Scientist: Our target is a response regulator transcription factor from Actinomycetota, possibly just one domain of it.

Target sequence: MERAIRVLLVEDNDVYRLSLEFLLDRYDGLEVVGSVAMGSAAATACSELEADVVVIDYRLPDMDGSEVAAELRERCLEASVVFLSASAGRDETAAARAAGVALVRKDEGVEVLVGAVRAAMEG

Starting minibinder: SNEEMTPEQEAVVAELEDILEIAENNEYDEKIVEAQLDRAVKVILYIKKKRVPISPKMEELILRLVDFVAKQN

Where does the binder sit?

Colleague: Its second and third helices lie against a mostly helical site. Target V15, Y16, L18, F22 and L23 offer a hydrophobic surface, bordered by the charged D14, E21, R26 and K106. Every structure and effect we discuss is computed rather than measured.

Scientist: Take V41Y with I62L. In helix 2, V41 touches target D14 and V15; in helix 3, I62 touches target S19 and L23. Should this candidate bind worse than the start?

Colleague: No, it is predicted to bind far better, and becomes the current lead. Y41 lies against target D14 and L18, and L62 against F22 and L23. Target V15 gains binder I44 and loses V69. A better fit along the hydrophobic surface is plausible, though neither mutation is isolated.

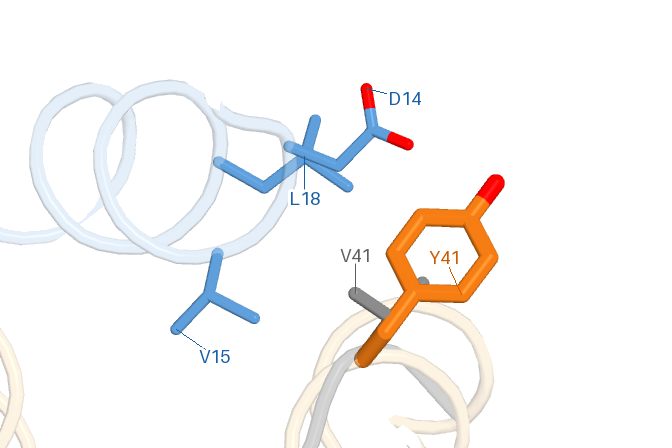
V41Y is shown with the old side chain gray, the new one orange, and target D14, V15 and L18 blue. Dashes in these pictures mark polar contacts in a single prediction; the text follows the consensus of the predictions, so the two can differ.

Scientist: Binder V69 now touches target Y16, and the terminal N73 touches target A86. In which direction do V69I and N73Q push binding?

Colleague: Upward, in the prediction, so both join the current lead. I69 reaches target V15 as well as Y16, while Q73 leaves A86 to hydrogen bond with target K106. Each side chain gains a carbon, and the extra reach may help at either position.

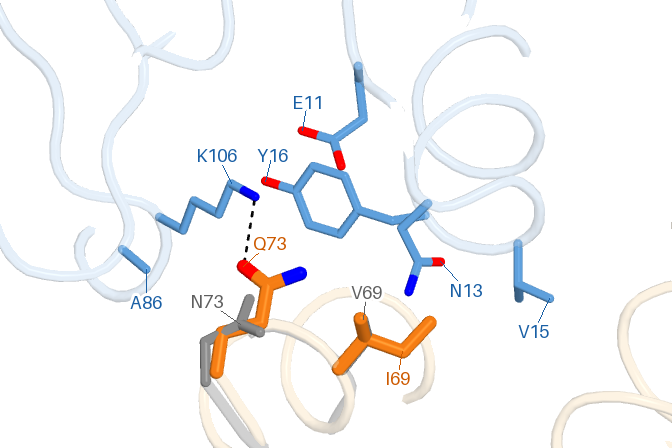
V69I and N73Q are shown with target V15, Y16, A86 and K106.

Scientist: I44 rests on target V15, L18 and F22, while P56 has no steady partner. Are I44L and P56N together enhancing, neutral or detrimental?

Colleague: Enhancing, as modelled, and both are carried into the current lead. L44 keeps the same partners, and N56 hydrogen bonds to target R26. Binder L45 also picks up target L18, and L62 picks up S19. The gain could come from the new polar contact, adjusted packing, or both.

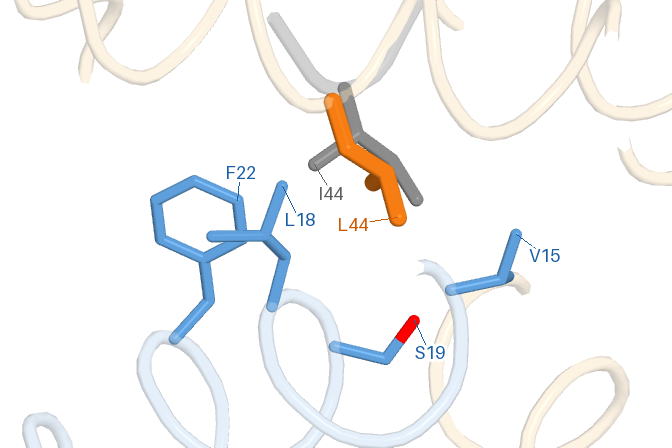
I44L is shown among target V15, L18, S19 and F22.

Scientist: I only have budget for improvements. L65 touches target V15, and I69 touches V15 and Y16. Does L65S with I69F qualify?

Colleague: It doesn't; predicted binding falls sharply. S65 only grazes target V15 and S19, and F69 keeps V15 but loses Y16. Binder A70 picks up target Y16, while Q73 loses its hydrogen bond to K106. Small, polar serine probably leaves target V15 poorly covered, and the bulky ring may also fit badly.

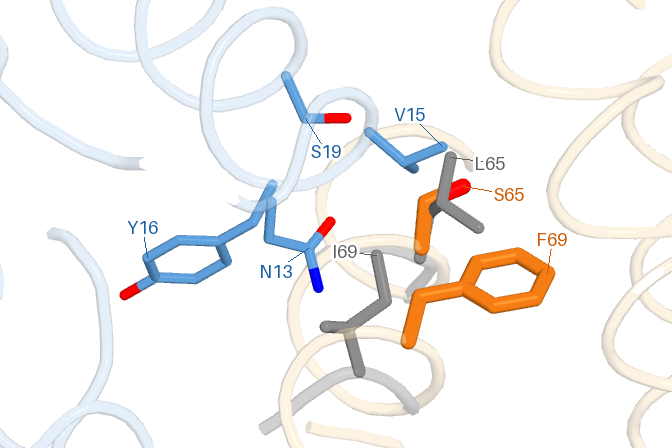
L65S and I69F appear beside target V15, Y16 and S19.

Scientist: K48 forms a salt bridge with target E21 and leans on F22; I69 covers target V15 and Y16. Is K48L with I69L worth synthesizing for tighter binding?

Colleague: Probably not; computed binding looks unchanged, so the current lead stands. L48 keeps target F22, and L69 keeps both partners. Binder A70 gains target D107, while L45 loses L18. The salt bridge seems dispensable, perhaps because water competes for charges at an interface's edge.

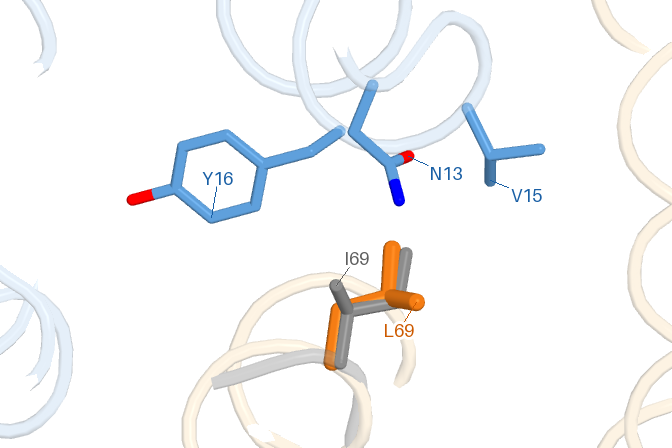
I69L is shown with target N13, V15 and Y16.

Scientist: Y41 lies on target D14 and L18, and I69 on V15 and Y16. Would Y41K with I69V leave binding unaffected?

Colleague: Yes, essentially, according to the prediction. K41 gives up target L18 but forms a salt bridge with D14, possibly an even trade. V69 still reaches both partners, suggesting that a smaller aliphatic side chain suffices.

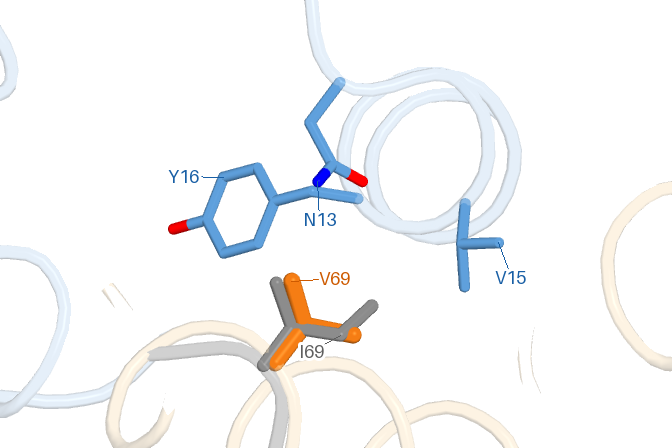
I69V appears next to target N13, V15 and Y16.

Scientist: Suppose Y41K, replacing that same ring, comes with I54L. In the binder's loop, I54 touches target F22 and R26, with a backbone hydrogen bond to R26. Should this bind worse than the current lead?

Colleague: No, it is expected to bind about the same. K41 again pairs with target D14, and L54 preserves the loop's contacts, though binder L62 loses target S19. A backbone bond needs no particular side chain, which may explain the loop's tolerance.

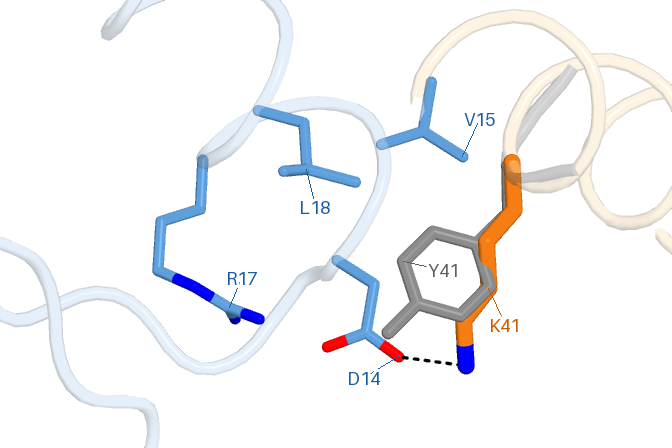
Y41K is shown with target D14, V15, R17 and L18.

Scientist: I47 sits against target F22, and A70 against target K106. Which way do I47R and A70Y move binding?

Colleague: Steeply downward, as computed. R47 hardly reaches target F22. Y70 contacts target A86, K106 and D107 and hydrogen bonds to the A86 backbone, and binder S55 gains a backbone bond to target R26. However, binder L44 loses target V15, V66 loses L23, and Q73 loses its bond to K106. Arginine may suit the hydrophobic patch poorly, or tyrosine may wedge the helices away from it.

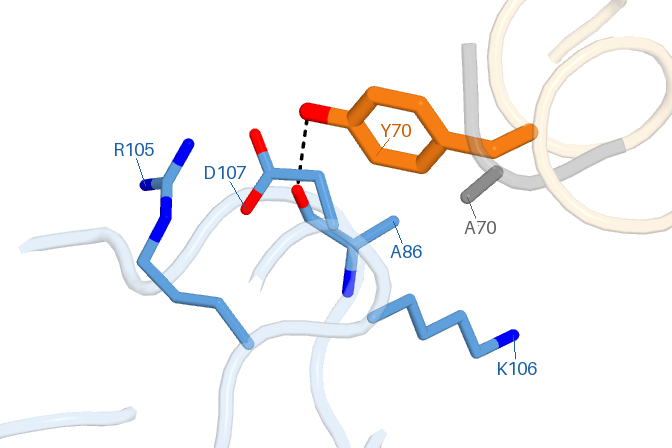
A70Y is shown beside target A86, R105, K106 and D107.

Scientist: A40 and L65 both touch target V15. How would you classify A40L with L65P?

Colleague: As strongly detrimental to predicted affinity. L40 still touches target V15, but P65 merely brushes V15 and S19. Binder E59 gains target L23, and L62 loses S19. Proline lacks the amide hydrogen that a helix uses for backbone bonding, so it may distort helix 3 besides removing leucine's packing. A40L could contribute too.

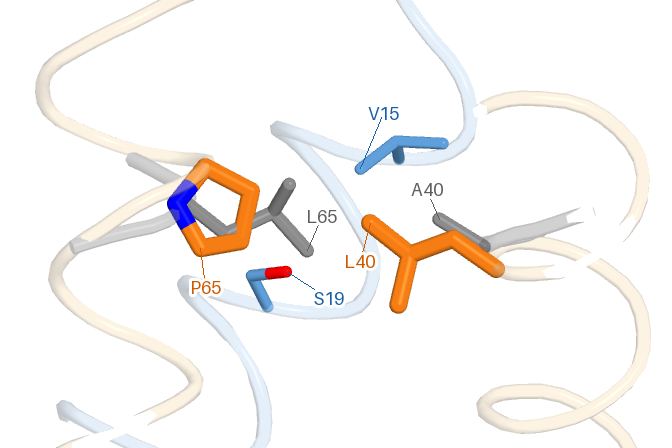
A40L and L65P appear with target V15 and S19.

Scientist: Does Y41T with I69V earn a place in my budget? The tyrosine covers target D14 and L18, the isoleucine V15 and Y16.

Colleague: It doesn't; modelled binding is flat. T41 retains only target D14, while V69 holds both partners. There is no new salt bridge to compensate here, so the ring's contact with target L18 appears to matter little.

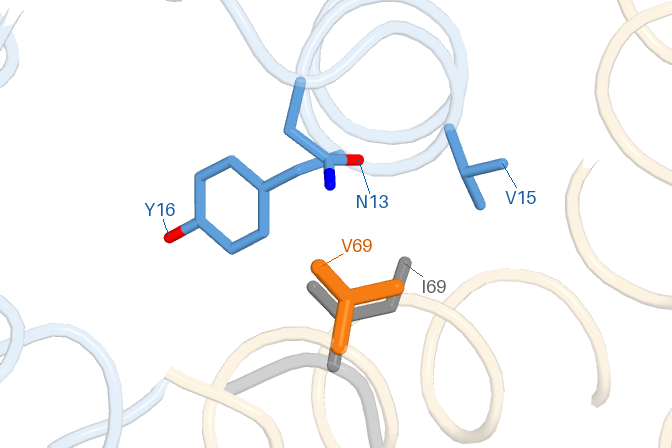
I69V is drawn against target N13, V15 and Y16.

Scientist: E59 rests against target R26 in a salt bridge, and L63 touches target L23 and V110. Is E59D with L63Y worth making?

Colleague: Probably not; binding is predicted to stay level. D59 preserves the bridge, and Y63 keeps leucine's partners while adding a hydrogen bond to target Y27. That bond may only repay the cost of taking the hydroxyl away from water.

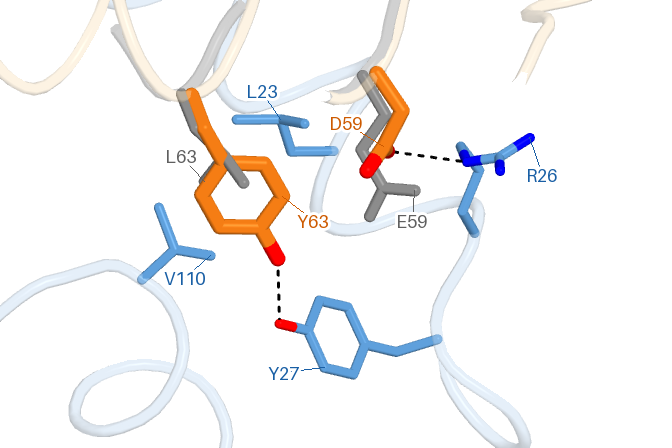
E59D and L63Y are shown with target L23, R26, Y27 and V110.

Scientist: In the current lead, L37 just skims target V15, while E59 pairs with target R26. Is it true that L37F with E59P leaves binding alone?

Colleague: No, predicted binding drops. F37 remains marginal, and P59 touches target R26 without a salt bridge. Binder N56 loses its hydrogen bond to R26, while K48 and L62 lose target F22 and S19, respectively. Proline may unsettle the start of helix 3, an effect beyond simply removing a charge.

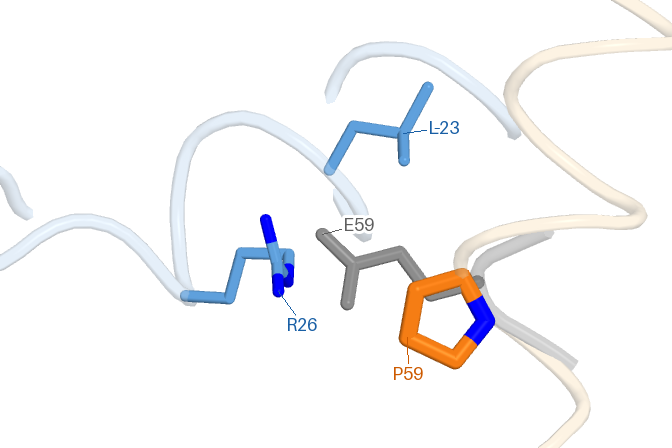
E59P appears beside target L23 and R26.

Scientist: Should Y41H with E59D weaken binding? Those mutations replace the ring on target D14 and L18 and the acid paired with target R26.

Colleague: No, the prediction is about the same as for the current lead. H41 touches only target D14, and D59 maintains the salt bridge. Both positions seem to accommodate a smaller side chain.

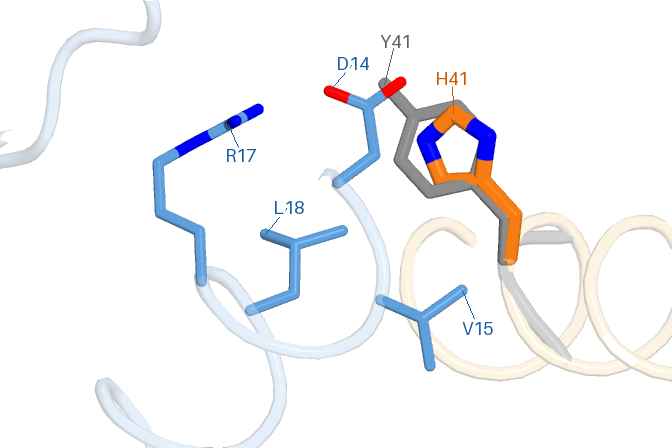
Y41H is shown with target D14, V15, R17 and L18.

Scientist: E4, in a binder loop, has no steady target contact, and Y41 touches target D14 and L18. Where do E4I and Y41K push binding?

Colleague: Nowhere; computed binding stays put. I4 makes no lasting contact either, and K41 bridges to target D14. With the other mutation off the interface, this suggests that lysine and tyrosine serve about equally at 41.

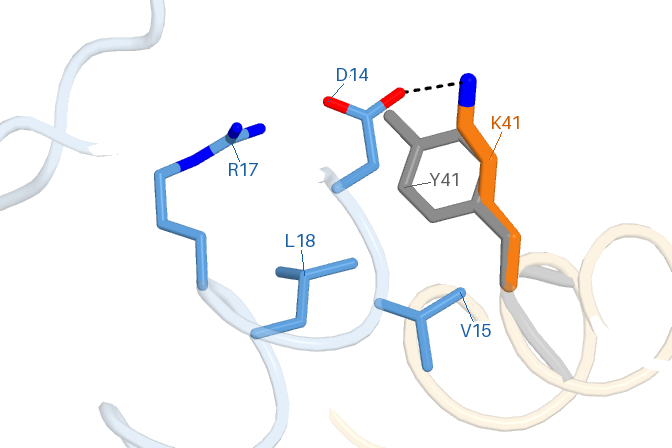
Y41K is drawn near target D14, V15, R17 and L18.

Scientist: I47 and K48 both touch target F22, and K48 also pairs with target E21. Is I47L with K48G enhancing, neutral or detrimental?

Colleague: Neutral, as predicted. L47 stays on target F22, while G48 scarcely reaches it and has no salt bridge. Binder L45 and L62 lose target L18 and S19, respectively. Those contacts seem secondary, perhaps because neighbouring binder residues still cover F22.

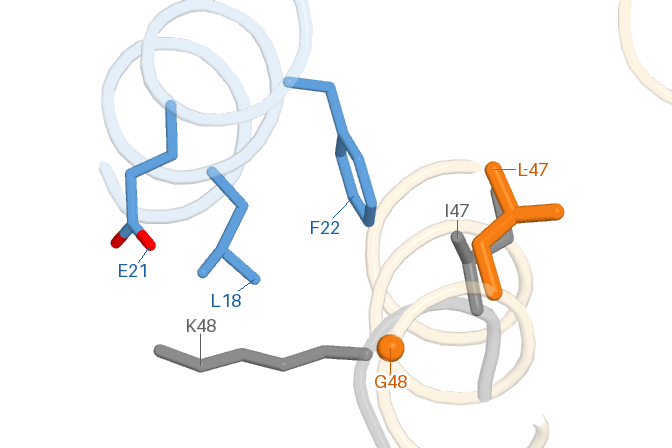
I47L and K48G appear with target L18, E21 and F22.

Scientist: Starting again from Y41 on target D14 and L18, and E59 on target R26, does Y41N with E59D qualify as an improvement?

Colleague: It doesn't; expected binding is flat. N41 only brushes target D14, V15 and L18, while D59 keeps the bridge. Position 41 apparently contributes little, which hints that I62L matters more in the first candidate, without proving it.

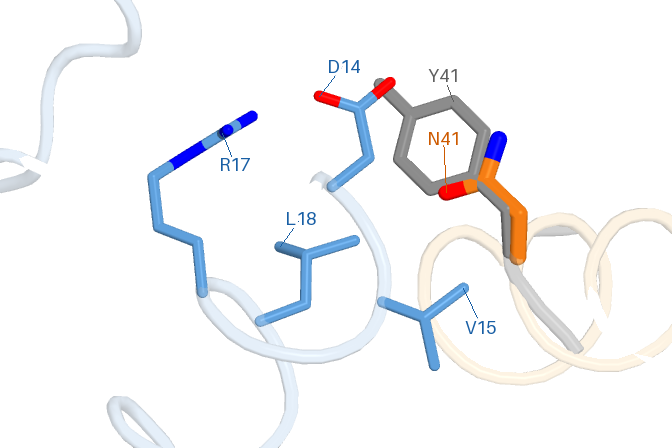
Y41N is shown beside target D14, V15, R17 and L18.

Scientist: K48 engages target E21 and F22, and E59 engages target R26. Is K48R with E59F worth synthesizing?

Colleague: Probably not; modelled binding looks unchanged. R48 lies along target L18 and F22, and F59 against L23, R26 and Y27. Binder S55 gains a backbone bond to target R26, and A40 loses V15. Both salt bridges disappear, so either they contribute little or the new contacts compensate.

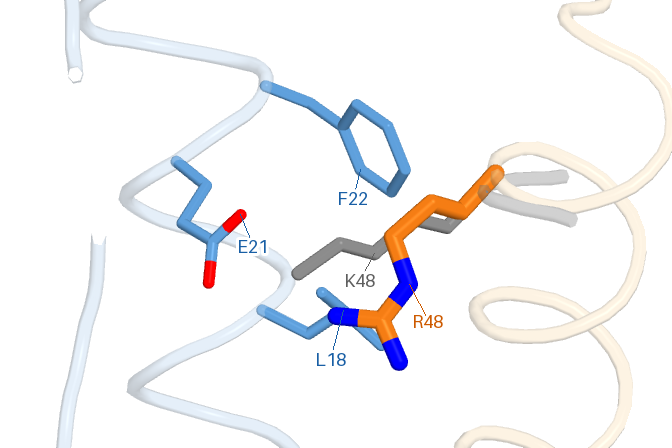
K48R is shown with target L18, E21 and F22.

Scientist: The binder's A14, in helix 1, has no steady partner, and I47 touches target F22. Would A14E with I47M leave binding unaffected?

Colleague: Yes, essentially no change is predicted. Binder E14 stays off the interface, and M47 keeps target F22, although K48 loses F22 and L62 loses S19. Methionine, like leucine, probably supplies the nonpolar surface that this ring needs.

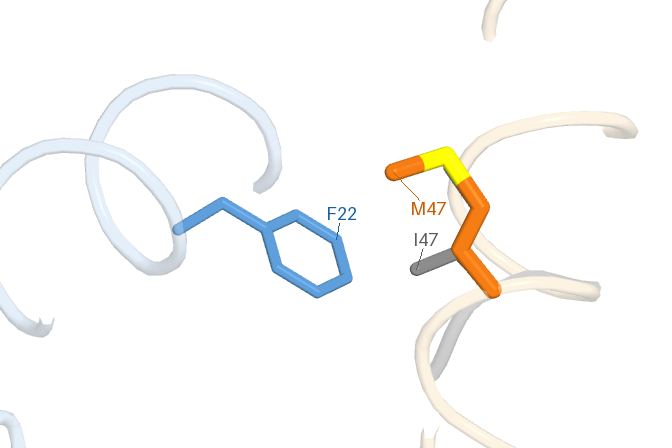
I47M appears against target F22.

Scientist: A40 and L65 meet target V15 from different helices. Should A40G with L65K bind worse than the current lead?

Colleague: Yes, far worse in the prediction. G40 has no steady contact, K65 still touches target V15, and binder L62 loses target S19. Lysine may bring a charge into a nonpolar spot, while glycine removes packing and can loosen a helix. Either could be responsible.

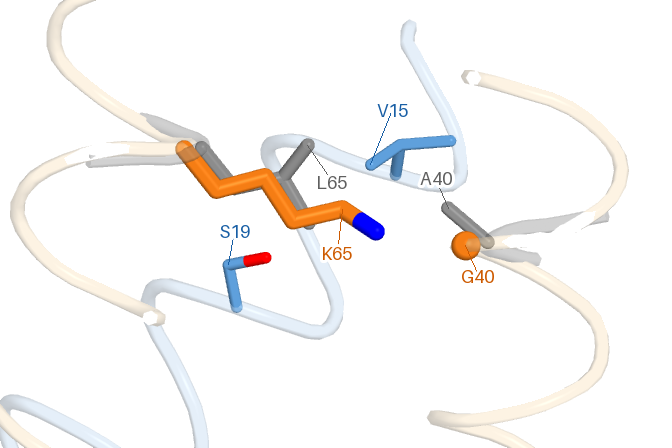
A40G and L65K are shown with target V15 and S19.

Scientist: Which candidate ranks best overall?

Colleague: The one carrying V41Y, I44L, P56N, I62L, V69I and N73Q. It is predicted to bind far better than the start, and its interface is modelled with confidence.

Its sequence is: SNEEMTPEQEAVVAELEDILEIAENNEYDEKIVEAQLDRAYKVLLYIKKKRVPISNKMEELLLRLVDFIAKQQ

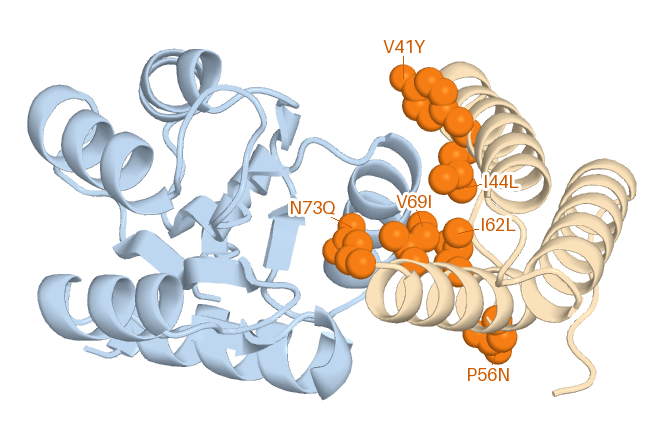
The whole complex shows the target in pale blue and the binder in pale orange, with side chains that differ from the start as orange spheres.

Scientist: So what does this target want from a binder?

Colleague: The predictions favor two intact helices laying mostly aliphatic side chains over target V15, Y16, L18, F22 and L23. On the binder, that means leucine at 44, 62 and 65, valine at 66, isoleucine, leucine or methionine at 47, and valine, isoleucine or leucine at 69. At the edges, they favor designs with N56 and Q73, whose amides hydrogen bond to target R26 and K106. Binder positions 41, 48 and 59 accept varied chemistry, and their salt bridges appear optional.

Because the mutations come in pairs, the warnings are inferences. The strongest is to keep binder L65, since every candidate replacing it has far worse predicted binding. The predictions also disfavor designs with proline at 59 or 65, arginine at 47, or large aromatic rings at 69 or 70, and give no reason to replace alanine at 40.